# Nanobody variants against a Coprothermobacter NADH-quinone oxidoreductase

Target, NADH-quinone oxidoreductase from Coprothermobacter (possibly a single domain): MSLLPGVEQSKLQRYGLNGEGEREIVDVDVLKLLEFITDFKDVLRFITITAYPEEDRLFMQYHFSYGNWVCSLKLPVPEDKTVPSITPLLPAADWAEREIMDLFDIKFSNHPRPKRLIIPDDAKRGIYLDF

Starting nanobody, numbered sequentially along the chain: QVQLAETGGGLVQPGGARTLSCAASESIIILLTVGWYRQAPGKPRELVAEITLPGEIKYGDSLKGRFTISRDNAANTVNLQMNNLAPEDTALYYCNAKYHVGDDEYDYWGQGTQVTVSS

A model of the two together, with the target as the first chain:
């Protein structure tokens, strides 16, 4: 039986993951998170992002699956509450990131936004962007 | 602070080819857009090509087909392949990188590498 068909074990182990059992949780920094997304976005299924306070600090977990195996990447939120968005690489993360922005006042750099274009919803609501 | 270093410039014969490389001091995976601009003497700086993190590409006018931009995350470079070079391609070529946080936009520029096409 293949552990995770289509998943390179050497890449998985770079992140401290074995691809065994039902669930693994590993600590990541921002660069490891983005490298993980780049390495695995085409083979693992994105589930969601969760955020929570622990003592006097915020953490986020990014959850992925392959079959019955679940992988969670735990990221400490920097003091300035700015982290890179994964949405440019993984559009499925858009709503999870928007919800976290609203609930925890976390900013996601490079999160997709209208540039200097007229967006019908913004025009209908009377919200004006510089053009 | 992102520092950008261009390499690959120099003298080239008309009809020749050249590859420029832009190396970044930070991982390019934190940058939304990396691109190439050029400026000939007495002319404004113009877009040559840019590539986004997900791989969307935009070329300057009339450069598609002759110039190709690519992104190499493993080498941490963004490369510009230039083919069929002509004297009008003589310019200082700059690497540019962008990211944003909300409405705050950040731009970084390299010092440039000279490409000279002999007449």
């Amino acid at each position: 039986m293949s552990l995770l068909p289509g998943v390179e074990q050497s890449k998985l182990q770079r992140y401290g993951l074995n691809g065994e059992g039902e669930r693994e949780i590993v600590d990541v920094d921002v660069l490891k998170l983005l490298e993980f997304i780049t390495d695995f976005k085409d083979v693992l299924r994105f589930i969601t992002i969760t955020a929570y306070p622990e003592e006097d600090r915020l953490f986020m977990q990014y959850h992925f699956s392959y079959g019955n195996w679940v992988c969670s990447l735990k990221l400490p939120v920097p003091e300035d509450k700015t982290v890179p968005s994964i949405t440019p690489l993984l559009p499925a993360a858009d709503w999870a990131e928007r919800e976290i922005m609203d609930l925890f006042d976390i900013k996601f750099s490079n999160h997709p936004r209208p540039k200097r274009l007229i967006i019908p919803d913004d025009a209908k609501r009377g919200i004006y962007l510089d053009f | 602070q992102v520092q950008l270093a261009e390499t690959g410039g120099g003298l080239v014969q008309p009809g020749g080819a050249r590859t420029l490389s832009c190396a970044a001091s930070e991982s390019i995976i934190i940058l939304l857009t990396v691109g190439w601009y050029r400026q000939a003497p007495g002319k404004p700086r113009e877009l040559v090509a840019e590539i986004t993190l997900p791989g969307e590409i935009k070329y300057g006018d009339s450069l598609k087909g002759r110039f190709t931009i690519s992104r190499d995350n493993a080498a941490n470079t963004v490369n510009l392949q230039m083919n069929n070079l002509a004297p009008e391609d003589t310019a200082l070529y700059y690497c540019n990188a962008k990211y944003h946080v909300g409405d705050d936009e950040y731009d970084y520029w390299g010092q440039g590498t000279q490409v000279t096409v002999s007449s």

All structures and binding outcomes here are computed predictions, not measurements.

## 1. I29A

Ile29, in the binder's CDR1, rests against Leu34 and Glu35 on a target helix. Is predicted binding stronger or weaker with I29A?

Result: Weaker, so the starting design remains the parent. Ala29 only grazes target Leu31 and Leu34, probably because a methyl group is too short to cover the helix surface. Target Pro88 also trades its contact with binder Leu32 for one with Leu53.

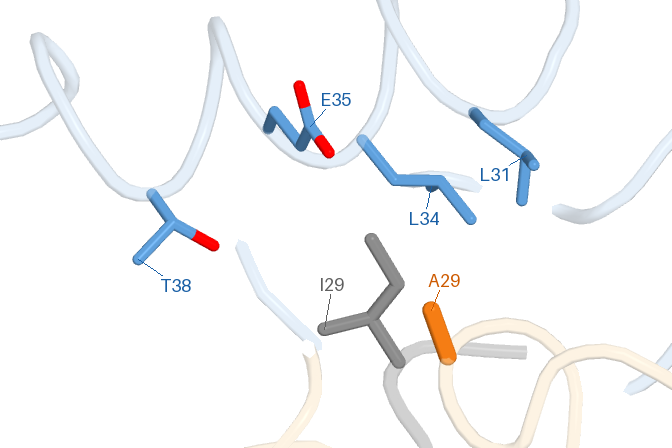
I29A near target Leu31, Leu34, Glu35 and Thr38, with the old side chain gray, the new one orange and target residues blue. Dashes in these pictures mark polar contacts in a single prediction; the text counts only contacts that most of the models share.

## 2. G102D

Gly102 in CDR3 lightly brushes target Arg113. Is G102D predicted to bind at least as well as the parent?

Result: No, it falls far short and is dropped. No reliable binding pose emerges. Although aspartate could in principle pair with arginine, the loop may need glycine's flexibility or small size.

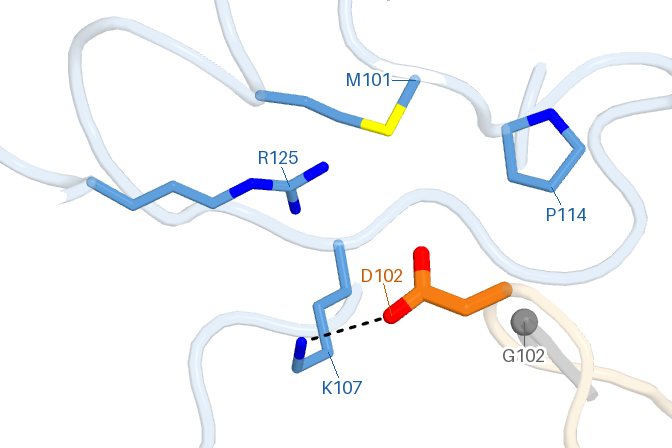
G102D with target Met101, Lys107, Pro114 and Arg125.

## 3. P54I

Pro54 in CDR2 sits against Pro88 in a target loop. What is P54I likely to do to binding?

Result: It is predicted to diminish binding greatly, and the parent stays. Ile54 reaches target Pro88 and Leu89, but the binder shifts and its Leu32 leaves Pro88. Proline's compact, rigid ring may help seat the binder.

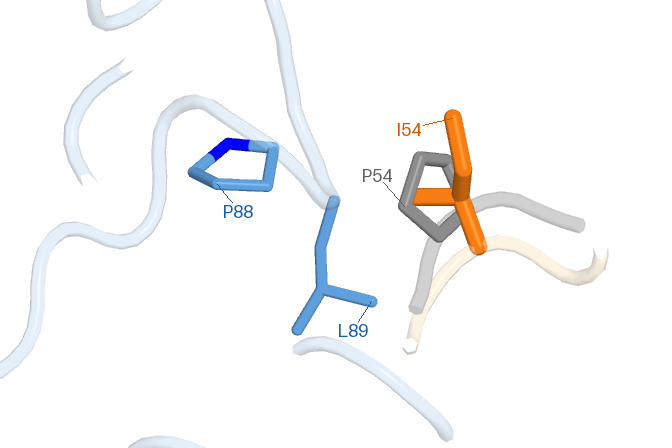
P54I beside target Pro88 and Leu89.

## 4. Y99L

Tyr99 in CDR3 makes only glancing contact with target Asn110. Which word fits the expected binding of Y99L, stronger or weaker?

Result: Weaker, by a wide margin, so Tyr99 stays. The variant cannot be placed on the target with confidence. Tyrosine's faint contact does not explain this, but its ring may support the shape of CDR3.

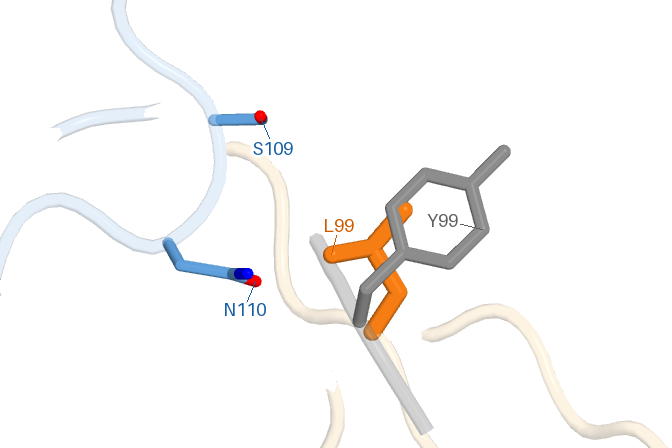
Y99L laid onto the parent's pose, near target Ser109 and Asn110.

## 5. H100G

His100 in CDR3 forms backbone hydrogen bonds with target Asn110 and lies against both Asn110 and Arg113. Does H100G at least match the parent in modeled binding?

Result: No, it is far weaker and is set aside. Its pose is uncertain. Glycine removes the side chain and probably loosens the backbone that pairs with target Asn110.

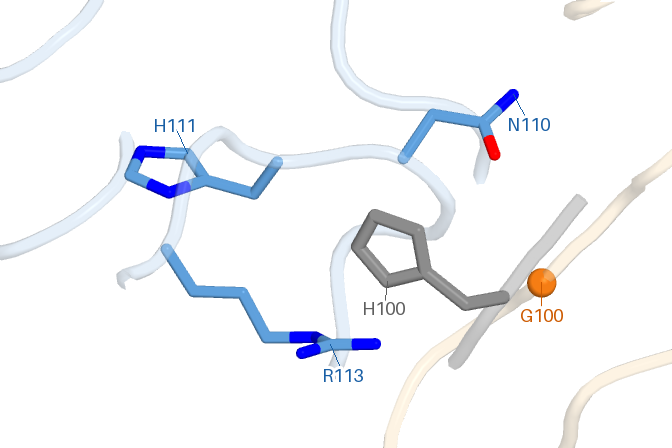
H100G laid onto the parent's pose, near target Asn110, His111 and Arg113.

## 6. Y99T

Y99T puts a small polar residue in place of binder Tyr99, which just brushes target Asn110. What effect on binding should be expected?

Result: Predicted binding falls, and the parent is kept. Thr99 has a similarly faint contact with target Asn110, so the contacts leave the loss unexplained. Like leucine, threonine may lack the structural support of the aromatic ring.

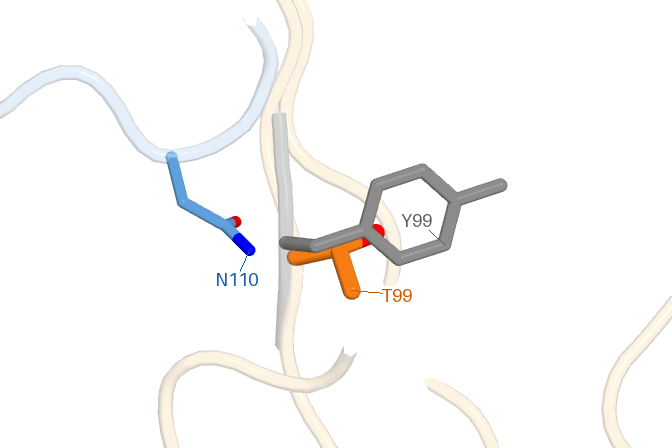
Y99T beside target Asn110.

## 7. S27G

Ser27 in CDR1 skims target Leu31. Does S27G make computed binding stronger or weaker?

Result: Much weaker, with no dependable pose, so Ser27 is retained. So slight a contact hardly accounts for the drop. Serine may instead help hold CDR1 in shape.

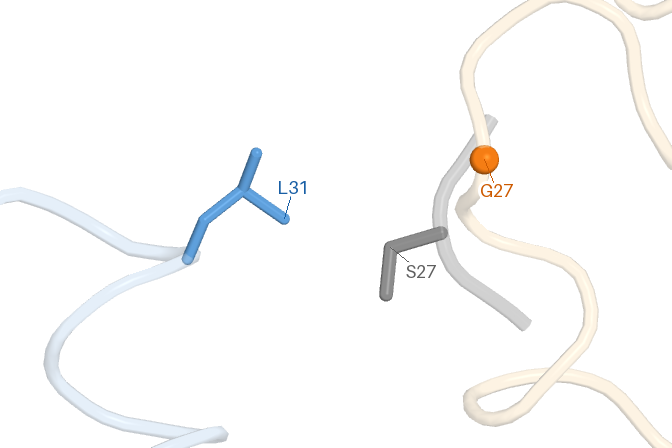
S27G laid onto the parent's pose, near target Leu31.

## 8. H100L

H100L replaces the binder histidine that hydrogen-bonds to target Asn110 and leans on Asn110 and Arg113. If the parent's predicted binding is the bar, does this variant clear it?

Result: No, it misses widely and is dropped. Leu100 keeps the hydrogen bonds and packing with target Asn110 but loses Arg113. Binder Tyr99 replaces Val101 against target Ser109, and binder Leu32 leaves target Pro88. The backbone bonds appear insufficient without histidine's particular shape and polarity.

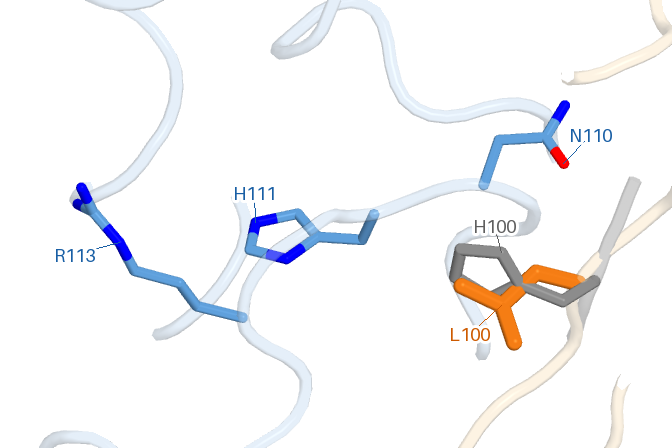
H100L with target Asn110, His111 and Arg113.

## 9. I30W

Ile30 in CDR1 hydrogen-bonds through its backbone to target Asn110. How is I30W likely to affect binding?

Result: It is predicted to weaken binding and is not kept. Trp30 preserves the hydrogen bond and reaches target Val30, Leu34 and Pro84, while target Pro88 exchanges binder Leu32 for Leu53. The bulky double ring may fit awkwardly despite the added hydrophobic contact.

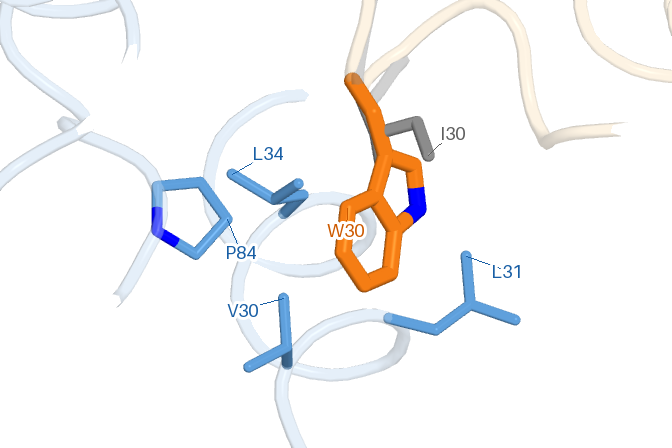
I30W with target Val30, Leu31, Leu34 and Pro84.

## 10. I29L

I29L moves the branch point of binder Ile29, which lies against target Leu34 and Glu35. Is modeled binding stronger or weaker?

Result: Stronger, and this variant becomes the parent. Leu29 keeps those contacts and extends to target Thr38, while binder Leu53 gains target Pro88. Leucine probably supplies the bulk that alanine lacks, in a shape that suits the helix better than isoleucine's.

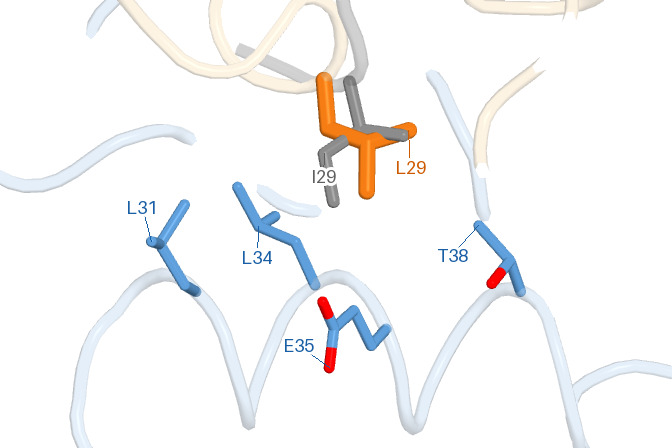
I29L with target Leu31, Leu34, Glu35 and Thr38.

## 11. H100Y

In the I29L parent, binder His100 rests on target Asn110 and makes backbone hydrogen bonds with it. Is H100Y expected to bind at least as well?

Result: No, it falls short, so His100 stays. Tyr100 retains the hydrogen bonds but no longer packs against target Asn110. Its larger ring may be unable to settle where histidine does.

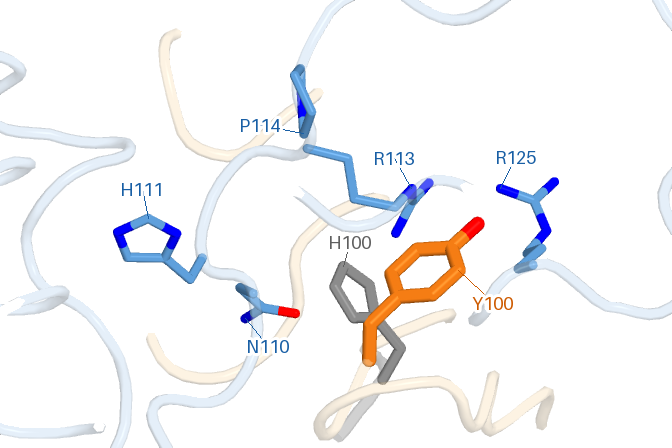
H100Y with target Asn110, His111, Arg113, Pro114 and Arg125.

## 12. H100P

H100P places proline where binder His100 nestles against target Asn110 and pairs with its backbone. What is this likely to do to binding?

Result: Predicted binding drops sharply, no trustworthy pose is found, and the parent stands. Proline lacks a backbone NH and restricts the chain, which probably disrupts the pairing with target Asn110.

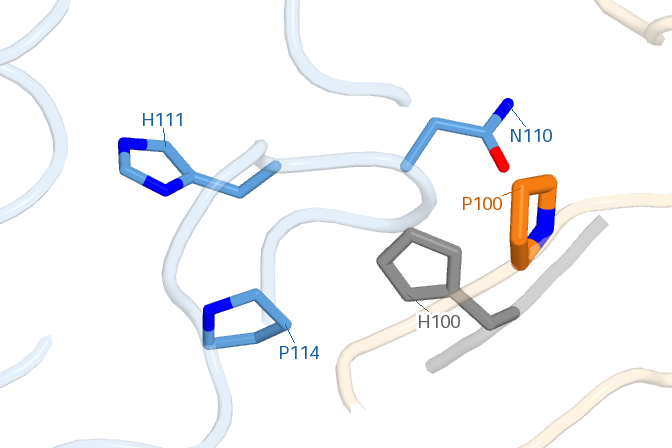
H100P laid onto the parent's pose, near target Asn110, His111 and Pro114.

## 13. L32S

Leu32 in CDR1 touches target Pro88 and Asn110. Should L32S bind more strongly or more weakly?

Result: Far more weakly in the prediction, so Leu32 stays. Ser32 has no lasting target contact, and the binder shifts. Its Leu29 leaves target Leu34 and Glu35, and its Ile30 loses the hydrogen bond to target Asn110. Binder Leu31 now meets target Thr82, Val83 and Ser109. Leucine's nonpolar bulk at position 32 seems to keep CDR1 aligned.

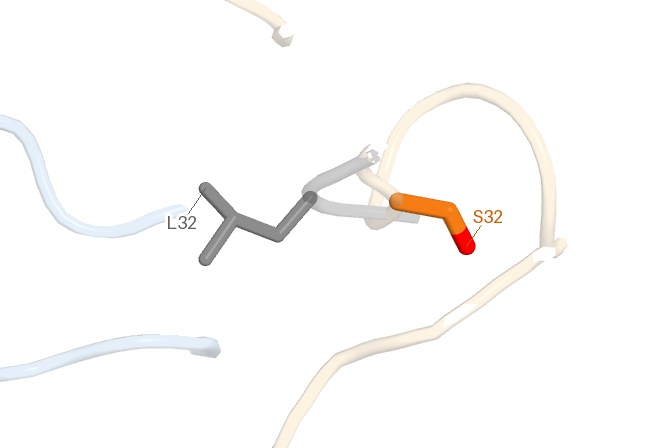
L32S with the parent laid onto the new pose and no target residue close enough to draw.

## 14. S27A

S27A removes the hydroxyl from binder Ser27, which grazes target Leu31. Does its predicted binding reach the parent's level?

Result: No, it lands far below and is discarded. The pose is again unreliable. Since alanine and glycine both fare poorly, the hydroxyl may stabilize CDR1, though the target contacts cannot confirm this.

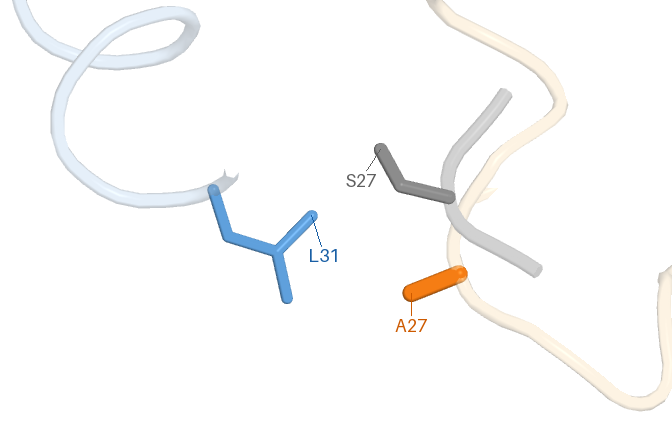
S27A laid onto the parent's pose, near target Leu31.

## 15. D103S

Asp103 in CDR3 has no consistent contact with the target. What is D103S likely to do to binding?

Result: Likely nothing, as predicted binding is about equal, and the parent is kept. Ser103 also finds no steady partner, which suggests that the negative charge contributes little here.

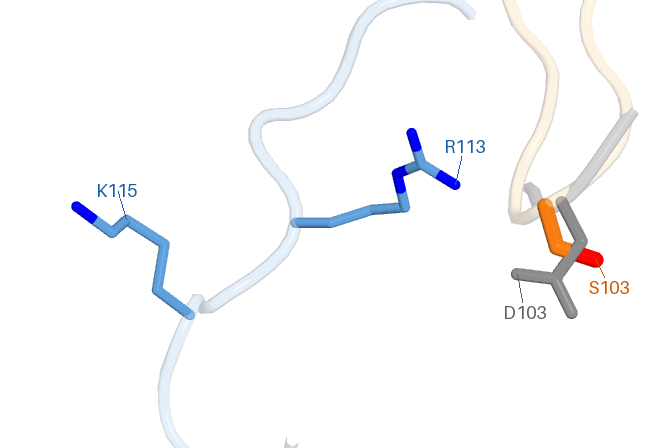
D103S with target Arg113 and Lys115.

## 16. D103E

D103E lengthens the acidic side chain of binder Asp103, which lacks a stable target partner. Is computed binding stronger or weaker?

Result: Neither; it is about the same, and Asp103 stays. Glu103 just reaches target Lys115, probably too loosely for the opposite charges to matter.

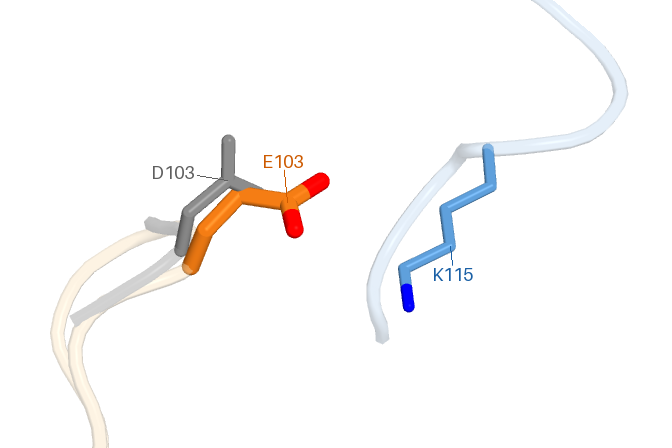
D103E beside target Lys115.

## 17. I30Y

I30Y puts a phenol ring in place of the side chain of binder Ile30, whose backbone hydrogen-bonds to target Asn110. Does this variant meet the bar set by the parent's predicted binding?

Result: Yes, it surpasses it and becomes the parent. Tyr30 keeps the hydrogen bond and settles against target Val30, Leu34 and Pro84, although binder Leu53 loses target Pro88. Tryptophan reaches the same patch, so tyrosine's smaller ring may simply fit better. The comparison is imperfect, because only the tyrosine variant also carries I29L.

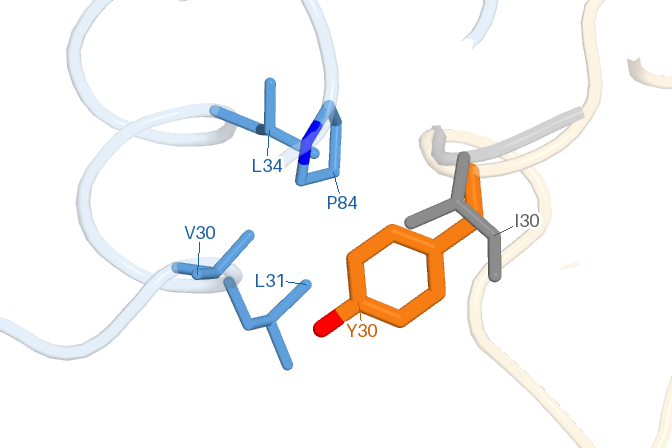
I30Y with target Val30, Leu31, Leu34 and Pro84.

## What this target wants from a binder

The best design is I29L+I30Y, with a confidently modeled interface and much stronger predicted binding than the start: QVQLAETGGGLVQPGGARTLSCAASESILYLLTVGWYRQAPGKPRELVAEITLPGEIKYGDSLKGRFTISRDNAANTVNLQMNNLAPEDTALYYCNAKYHVGDDEYDYWGQGTQVTVSS

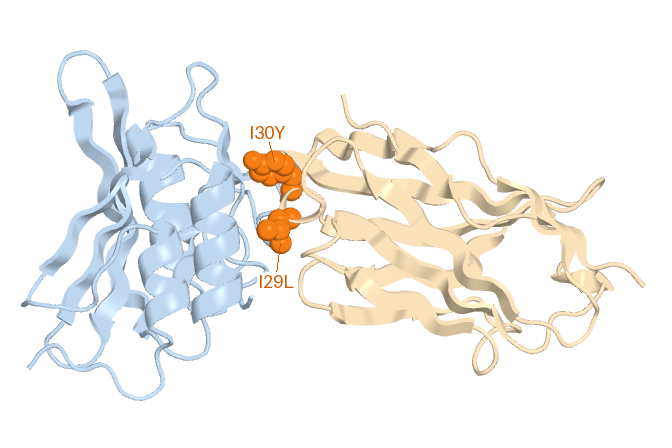
The final complex, with the target pale blue, the binder pale orange and the I29L+I30Y side chains as orange spheres.

The predictions favor well-fitted hydrophobic side chains from CDR1. Leucine at binder position 29 lies along target Leu34 and Glu35, and tyrosine at 30 covers target Val30, Leu34 and Pro84. Alanine appears too small at 29, and tryptophan may be too large at 30.

Target Asn110 is the hub of the modeled interface, taking backbone hydrogen bonds from binder Tyr30 and His100 and packing from Leu32 and His100. Histidine is preferred at 100 over glycine, leucine, tyrosine and proline, and leucine at 32 over serine. In CDR2, proline is favored over isoleucine at 54, against target Pro88. Binder Leu53 meets target Leu89, and binder Val101 meets target Thr82, Lys107 and Ser109, though no variant tests either position.

Binder position 103 tolerates serine or glutamate without predicted gain. Sparse contact does not make a position safe to change, however: the predictions favor keeping binder Ser27, Tyr99 and Gly102, probably because they shape the loops that carry the interface.